Client: The target is a polyketide cyclase from Actinomycetota, possibly just one domain of it: MRSNHIAMSLVINVPIEKVWAALADWESQGEWMLQTTVEVTSEIREGVGTSIAAFTGIGKFGIIDHMSVTSWNPPHVCDVIHTGKIIRGTGRFKLTSLSAQSTRFDWSEEILAPRAIFLLIAPGLYAGVRISLSALRRQLHQRK

The starting design is this minibinder: ELEKIFEEFKEFLKKFYAAMKEKAEEQIEEDDGEDREDLEEALKLVAEASKESMKALNEIFEIILEIAEKQ

Backbone model:
């Protein structure tokens, strides 16, 4: 088991608060996140200690990603830890205001996996995240 | 049995990669050019991931069958 890093960035031409609201609305993430549904499993729904279960798959077959929020600094940074049996590691989304109408979004993950397994899944993972973030950007641009 | 479970998992992966391809193609059709190059690269990565994962799964299954025959 080793920590494996994956990251990507994009610019979204909306105010930082709108980008943050879309990301922090956990259960609405399924609207743009590829083949994924999200449930908040804790009583609190934002801030440190929020628990989230994301199911990615087709029909009943898929992978459940259990996460807990470990850092919450709106509208800029949210950190999570992956707490399930299948997916382990940490994640971060970070927003930076470029202007009143433009936000830089930085997404990153440290995934705990054997390097051979990570290299096998990494192209698919990268593609899936890129497709999802492009959909998020399009959704936010349309809401303008 | 093992063979049936293995074939069902392979079918799941084929469907998942097909869904990724379909979503990327939808976005390319709707795109005014801003994301096109990134989405075209994502399509190439989906195809590569699908091919390589099928190869890896077939190899793993053959190893598992050999172990099971020794039992």
């Amino acid at each position: 088991m080793r920590s494996n890093h994956i990251a990507m960035s994009l610019v979204i031409n909306v105010p930082i608060e709108k980008v943050w609201a879309a990301l922090a609305d956990w259960e609405s993430q399924g609207e743009w996140m590829l083949q994924t549904t999200v449930e908040v499993t804790s009583e609190i729904r934002e801030g440190v200690g929020t628990s989230i279960a994301a199911f990615t798959g087709i029909g009943k077959f898929g992978i459940i990603d259990h996460m807990s929020v470990t850092s919450w600094n709106p509208p800029h940074v949210c950190d999570v830890i992956h707490t399930g049996k299948i997916i382990r590691g940490t994640g971060r989304f970070k927003l930076t205001s470029l202007s009143a109408q433009s936000t830089r979004f930085d997404w990153s993950e440290e995934i705990l996996a054997p390097r051979a397994i990570f290299l096998l899944i990494a192209p698919g993972l990268y593609a899936g995240v890129r497709i999802s973030l492009s959909a998020l950007r399009r959704q936010l641009h349309q809401r303008k | 049995e093992l063979e049936k479970i293995f074939e069902e998992f392979k079918e799941f992966l084929k469907k998942f990669y097909a869904a990724m391809k379909e979503k990327a193609e939808e976005q390319i059709e709707e795109d005014d050019g801003e994301d096109r190059e990134d989405l075209e690269e994502a399509l190439k990565l989906v195809a590569e991931a699908s091919k390589e994962s099928m190869k890896a799964l077939n190899e793993i299954f053959e190893i598992i069958l050999e172990i099971a025959e020794k039992q």

Consultant: Every structure and every shift in binding we discuss comes from computation, with nothing measured.

Client: The first round mutates the binder with M20L. What happens?

Consultant: It is predicted to weaken binding sharply. Met20, on the binder's first helix, lies against target Leu34 and Ala127, and with leucine the complex cannot be modelled reliably. Both are hydrophobic, so shape may be the issue: methionine is slender and flexible, while leucine is shorter and branched.

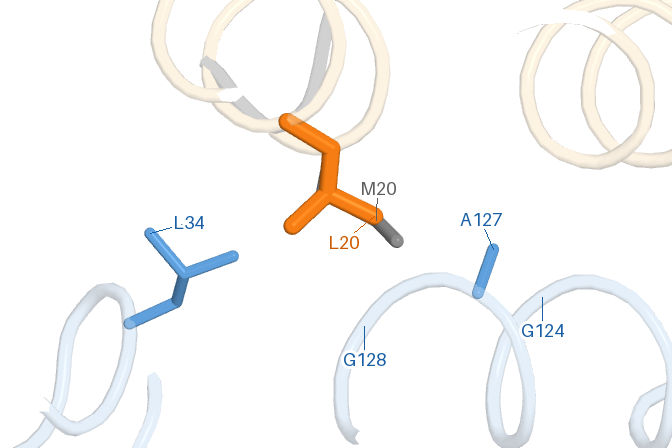
M20L beside target Leu34, Gly124, Ala127 and Gly128, with the old side chain gray, the new one orange and the target's residues blue. Only one of the repeated predictions is pictured each time, with dashes for its possible hydrogen bonds; the text counts only contacts that most of the models share.

Client: What about F16T together with M20L?

Consultant: That also ranks far below the starting design, again with no trustworthy placement. The binder's Phe16, one turn from Met20, covers target Gln35, Thr56, Gly57 and Ile58, a span threonine is unlikely to match. But M20L causes such a drop alone, so this says little about threonine.

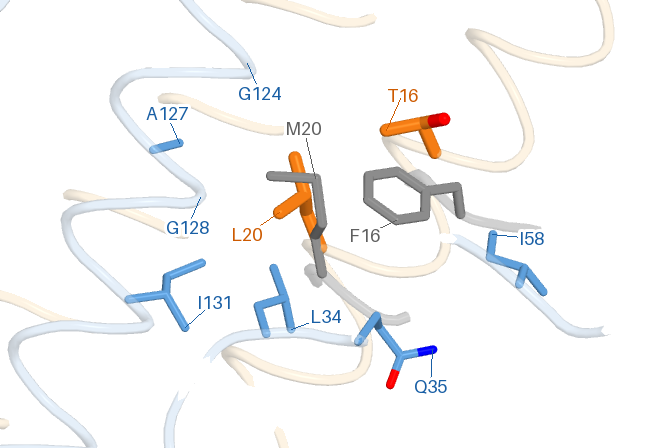
M20L and F16T among target Leu34, Gln35, Ile58, Ala127 and Ile131.

Client: And K15A alone?

Consultant: Computed binding is essentially unchanged, so the starting design remains the incumbent. The binder's Lys15 only grazes target Ile58, as does alanine, suggesting that the long charged chain contributes little.

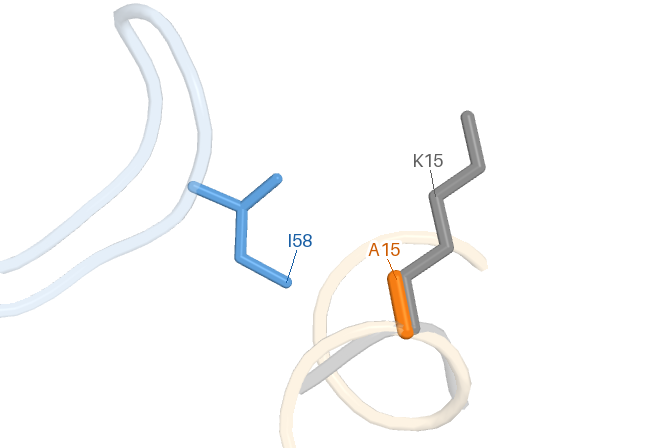
K15A next to target Ile58.

Client: Next come A19V, D35N and L39S together.

Consultant: These are predicted to strengthen binding, and all three enter the new incumbent. Val19 meets target Gln35 as alanine does, with more hydrophobic surface. On the binder's second helix, Asn35 trades aspartate's salt bridges to target Arg137 and Arg138, and its contact with Ser134, for a hydrogen bond to Arg137. Ser39 gives up leucine's contact with target Ile131.

Those losses hardly explain a gain, but the interface also adjusts. The binder's Tyr17 gains contact with target Gly124, its Met20 reaches Ile131, and its Glu30 pairs with Arg138. No single mutation can take the credit.

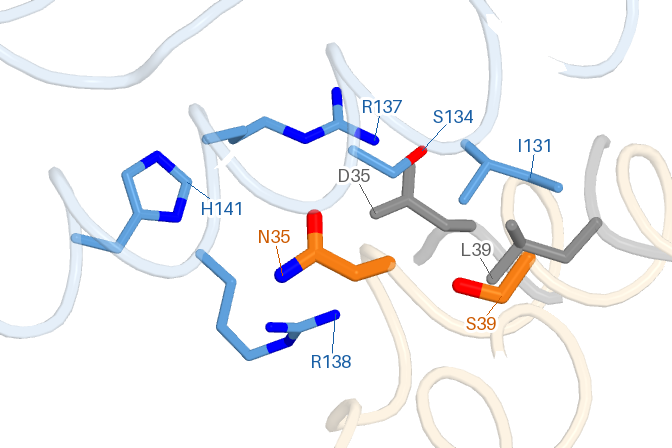
D35N and L39S near target Ile131, Ser134, Arg137 and Arg138.

Client: On that background, how do K15E, M20L and A49S fare?

Consultant: They are inferior by the score, and none is kept. Glu15 brushes target residues Ile58 through Phe61. Leu20 now retains methionine's partners and adds target Gly128, while Ser49, on the second helix, hydrogen-bonds to the backbone of target Pro123. Meanwhile the binder's Phe16 loses target Gln35 and Thr56. That disturbance may outweigh the additions, though its source is unclear.

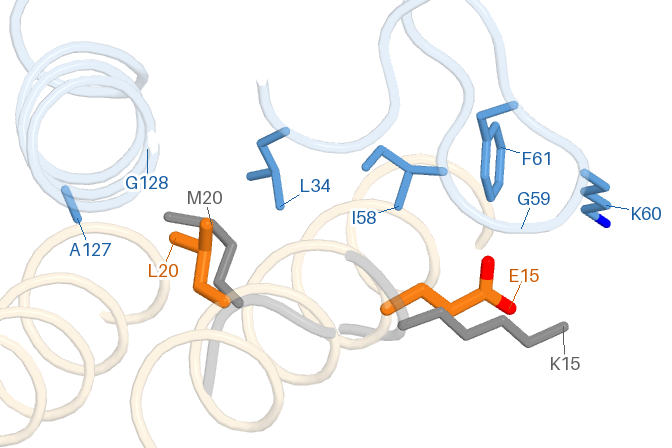
M20L and K15E with target Leu34, Ile58, Lys60, Phe61 and Ala127.

Client: What does A42I do?

Consultant: Computed binding goes up, and Ile42 is carried forward. Alanine at this second-helix position scarcely reaches target Arg130 and Ile131, whereas isoleucine settles against both. It plausibly fills spare room beside the target's isoleucine and the hydrocarbon stem of the arginine. The binder's Glu41 also gains a salt bridge to Arg130. A few neighboring contacts lapse, but the net gain belongs to this one mutation.

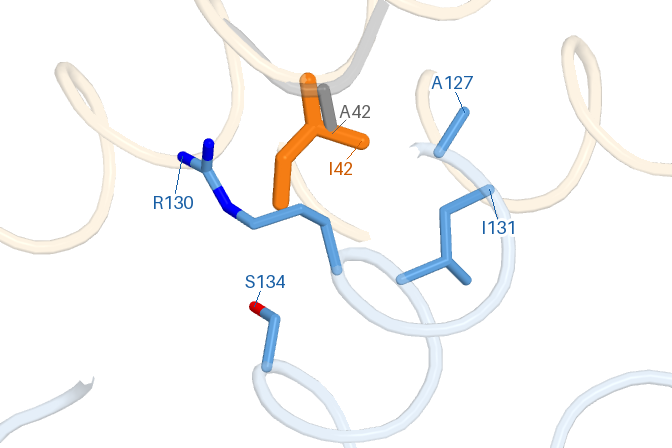
A42I facing target Ala127, Arg130, Ile131 and Ser134.

Client: Does K15A behave differently with Ile42 in place?

Consultant: No, it ranks level with the incumbent, which keeps its lysine. Either side chain just skims target Ile58, as expected of a position on the rim of the interface.

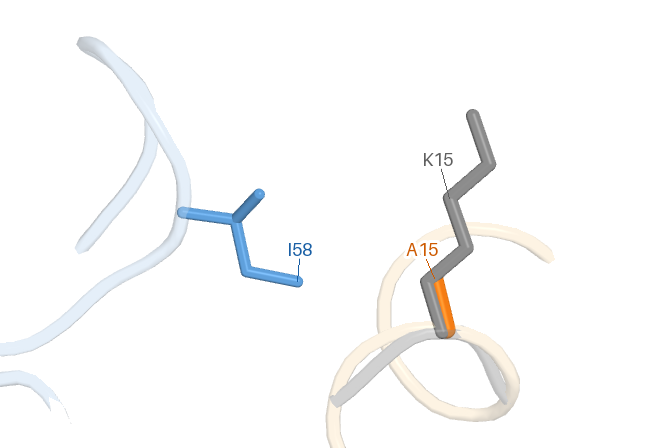
K15A alongside target Ile58.

Client: Then F16T, K23E and E29A, all on the first helix?

Consultant: Computed binding falls steeply. Phe16 in the incumbent spreads over target Leu34, Gln35, Thr56, Gly57 and Ile58, and threonine keeps only a faint touch on Ile58. Glu23 retains lysine's contact with target Leu34 and adds Ile131, while position 29 stays clear of the target either way. Losing the broad aromatic ring is the likeliest cause, although the charge reversal at 23 could contribute.

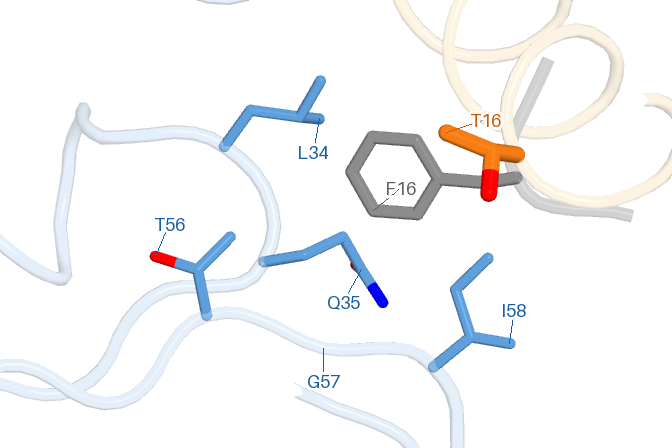
F16T against target Leu34, Gln35, Thr56, Gly57 and Ile58.

Client: How about Y17E with A49S?

Consultant: The pair ranks much lower. The binder's Tyr17 rests on target Gly124 and hydrogen-bonds to its backbone, and glutamate does neither. Ser49 stays against target Pro123, as alanine does. Glycine leaves a helix backbone exposed, which suits a flat ring tipped with a hydroxyl, so I suspect the lost tyrosine. Still, serine is never tested separately.

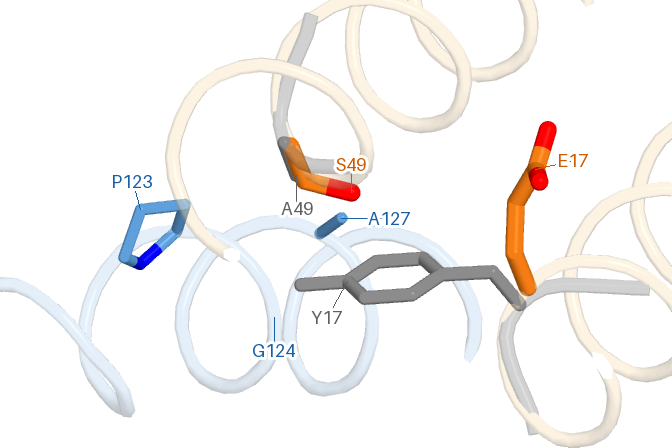
A49S and Y17E near target Pro123, Gly124 and Ala127.

Client: What follows from K15L, L45F and A56P?

Consultant: A large drop in predicted binding. Leu15 sits more firmly on target Ile58, and on the second helix Phe45 keeps target Tyr126 while exchanging Arg130 for Pro123 and Ala127. Pro56 loses alanine's contacts with target Leu119 and Leu120, and the binder's Ala49, Glu52 and Ser53 lose contacts too. Proline cannot donate a helical backbone hydrogen bond, so it may distort this stretch, though the bulkier Phe45 could also displace it.

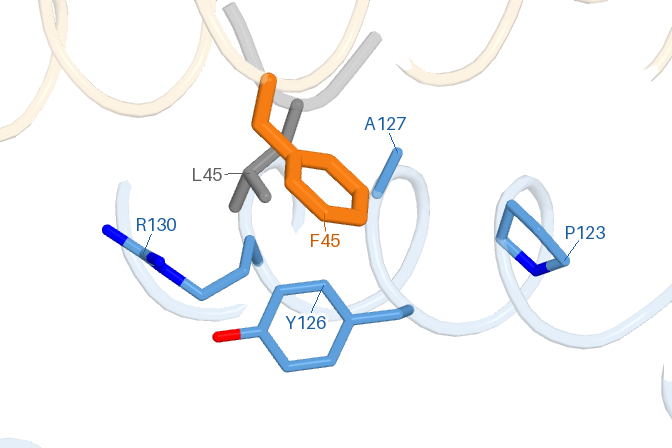
L45F among target Pro123, Tyr126, Ala127 and Arg130.

Client: And E30Q by itself?

Consultant: The score shows no real difference, and Glu30 stays. Its salt bridge to target Arg138, at the end of the binder's first helix, becomes a hydrogen bond and a close contact with glutamine. A neutral polar partner apparently serves this arginine about as well.

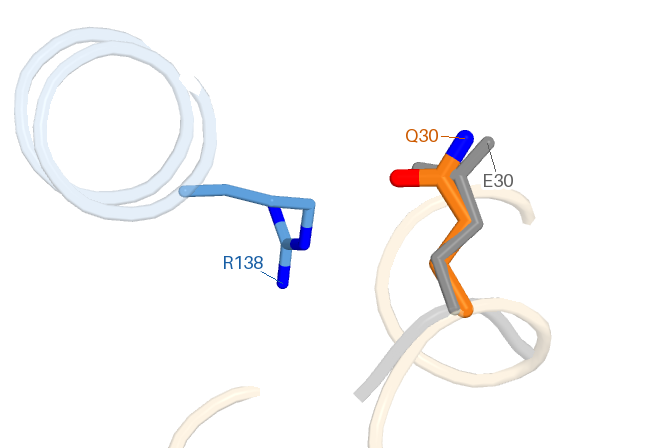
E30Q beside target Arg138.

Client: What if M20F is paired with I42V?

Consultant: That combination is predicted to weaken binding. Phe20 keeps methionine's partners and adds target Gly124 and Gly128, and the smaller Val42 still meets target Arg130 and Ile131. However, the binder's Phe16 loses target Leu34 and Gln35, and its Phe12 loses Ile58. A rigid ring at 20 may push its neighbors away, or valine may fill its space less well.

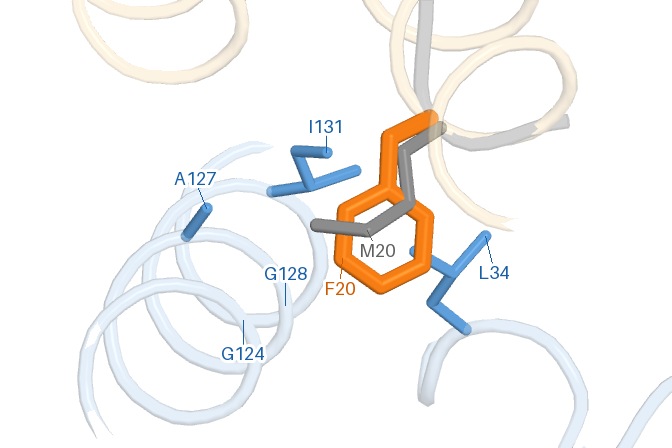
M20F with target Leu34, Gly124, Ala127, Gly128 and Ile131.

Client: Next, K15H and S53A?

Consultant: Computed binding holds steady, and neither is adopted. His15 leans more closely on target Ile58, while Ala53, on the second helix, gives up serine's hydrogen bond to the backbone of target Leu120. Either both effects are small or they cancel.

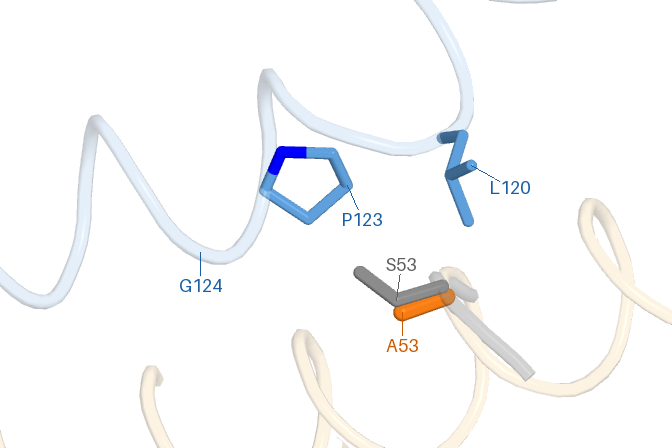
S53A near target Leu120, Pro123 and Gly124.

Client: What about L57R?

Consultant: It is far inferior by the score. The binder's Leu57 has only a light contact with target Leu120, which arginine loses, and its Met20 also parts from target Leu34. Those contacts alone hardly explain so large a drop. Perhaps a charge is costly beside this hydrophobic patch, or leucine helps hold the binder's helices together.

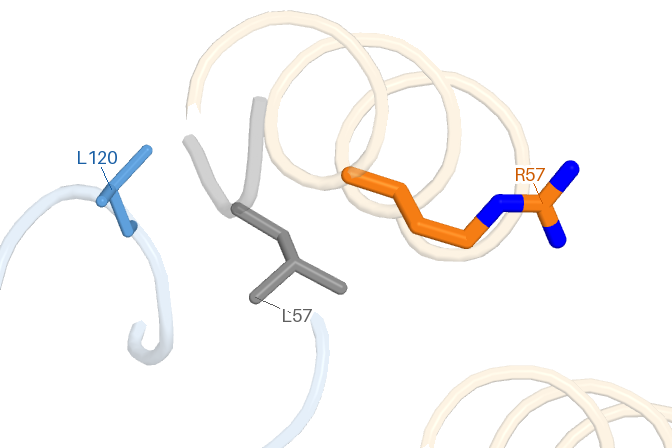
L57R next to target Leu120.

Client: How do L13M, N35Y and I42Y come out?

Consultant: They rank far lower, and the predicted complex is too uncertain to give new contacts. In the incumbent, Leu13 just reaches target Leu120, Asn35 grazes target Arg137 and His141, and Ile42 lies against target Arg130 and Ile131. Tyrosine may be too large for the space at 42, but either other mutation could share the blame.

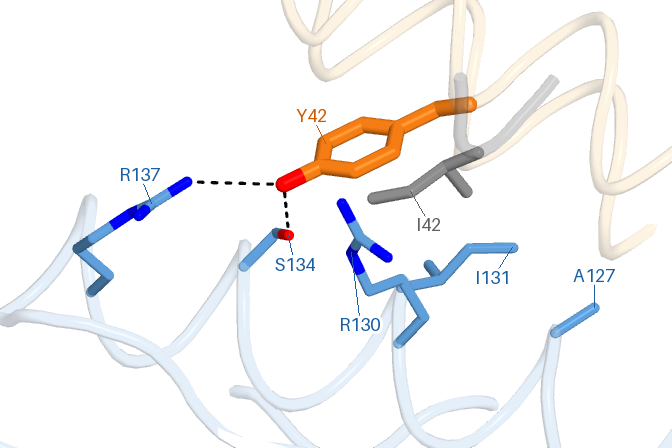
I42Y amid target Ala127, Arg130, Ile131, Ser134 and Arg137.

Client: And F16I with E52V?

Consultant: Computed binding goes down. On the second helix, Val52 preserves glutamate's contact with target Pro123. Ile16, like threonine, shrinks phenylalanine's wide footprint to a marginal touch on target Ile58. This suggests that being hydrophobic is not enough at 16, and that the ring's reach and flat shape matter.

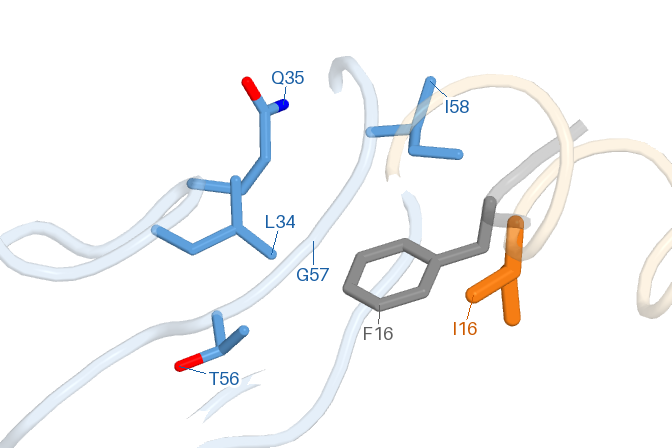
F16I facing target Leu34, Gln35, Thr56, Gly57 and Ile58.

Client: What happens with V19E and V46W?

Consultant: They are predicted to weaken binding greatly, leaving no dependable model of the complex. The incumbent's Val19 contacts target Gln35, and its Val46, on the second helix, lies just within reach of target Ala127 and Ile131. Tryptophan could overcrowd that gap, or glutamate could be partly buried without a countercharge. The two cannot be separated here.

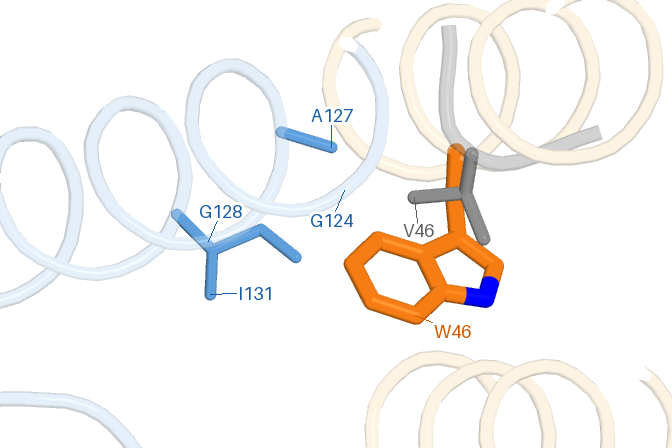
V46W near target Gly124, Ala127, Gly128 and Ile131.

Client: How about Q27S and I42Q?

Consultant: They rank about even with the incumbent, which is retained. Ser27 loses glutamine's hydrogen bond to the backbone of target Ile131. Gln42 drops target Arg130 but stays against Ile131 and hydrogen-bonds to Ser134, as the binder's Asp38 now does too. The new bonds may offset the losses, so position 42 seems open to a polar side chain of moderate size.

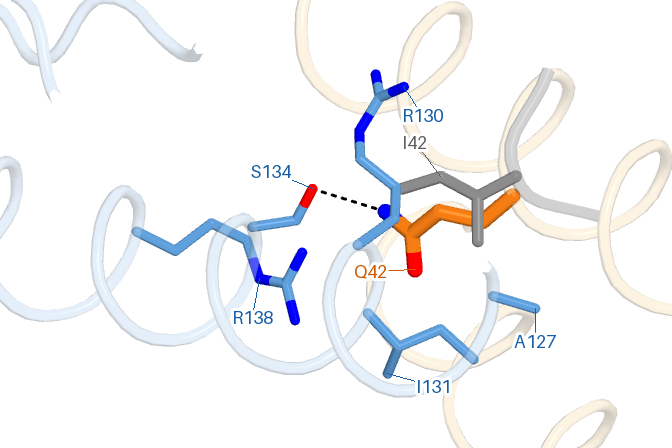
I42Q with target Ala127, Arg130, Ile131, Ser134 and Arg138.

Client: And E8F with D31S?

Consultant: This pair is superior by the score, and both are kept. Glu8, early in the binder's first helix, has no lasting contact with the target, but phenylalanine reaches target Phe61. Ser31, in the loop between the helices, gives up aspartate's glancing contact with target Arg138. Burying one aromatic ring against another is the more plausible source of the gain, though neither mutation is tested alone.

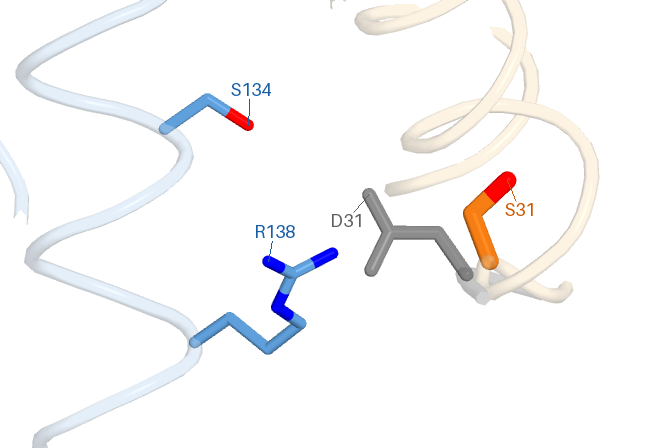
D31S near target Ser134 and Arg138.

Client: Which design is best overall?

Consultant: That last one, carrying E8F, A19V, D31S, D35N, L39S and A42I. It ranks far above the start, and its interface is predicted with confidence.

Its sequence is: ELEKIFEFFKEFLKKFYAVMKEKAEEQIEESDGENREDSEEILKLVAEASKESMKALNEIFEIILEIAEKQ

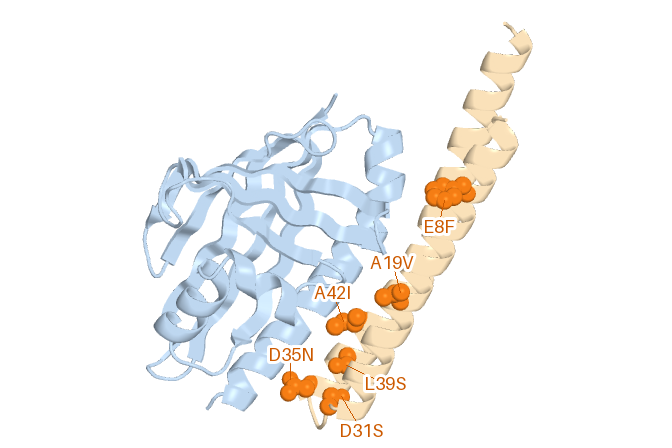
The whole final complex, with the target pale blue, the binder pale orange and the side chains that differ from the start as orange spheres.

Client: So what does this target want from a binder?

Consultant: The predictions favor a mostly hydrophobic face built from two helices. On the binder's first helix, they favor Phe16 across target Leu34, Gln35 and Thr56 to Ile58, flexible Met20 between target Leu34 and Ile131, and Tyr17 against target Gly124. Phe12 and Phe8 extend the aromatic surface to target Phe61. Of these, only position 20 is tested in isolation.

On the second helix, they favor a medium-sized side chain at 42, with isoleucine best supported, against target Arg130 and Ile131. The binder's Leu45, Ala49, Ala56 and Leu57 continue along target Tyr126, Pro123 and Leu120. Acidic residues at 30, 38 and 41 meet the target's arginines, although glutamine serves at 30, and position 15 tolerates alanine.

The predictions argue against leucine at 20 and arginine at 57. Less directly, from combined mutations, they discourage removing the rings at 16 and 17, crowding 20, 42 or 46 with large aromatics, and putting proline inside the second helix.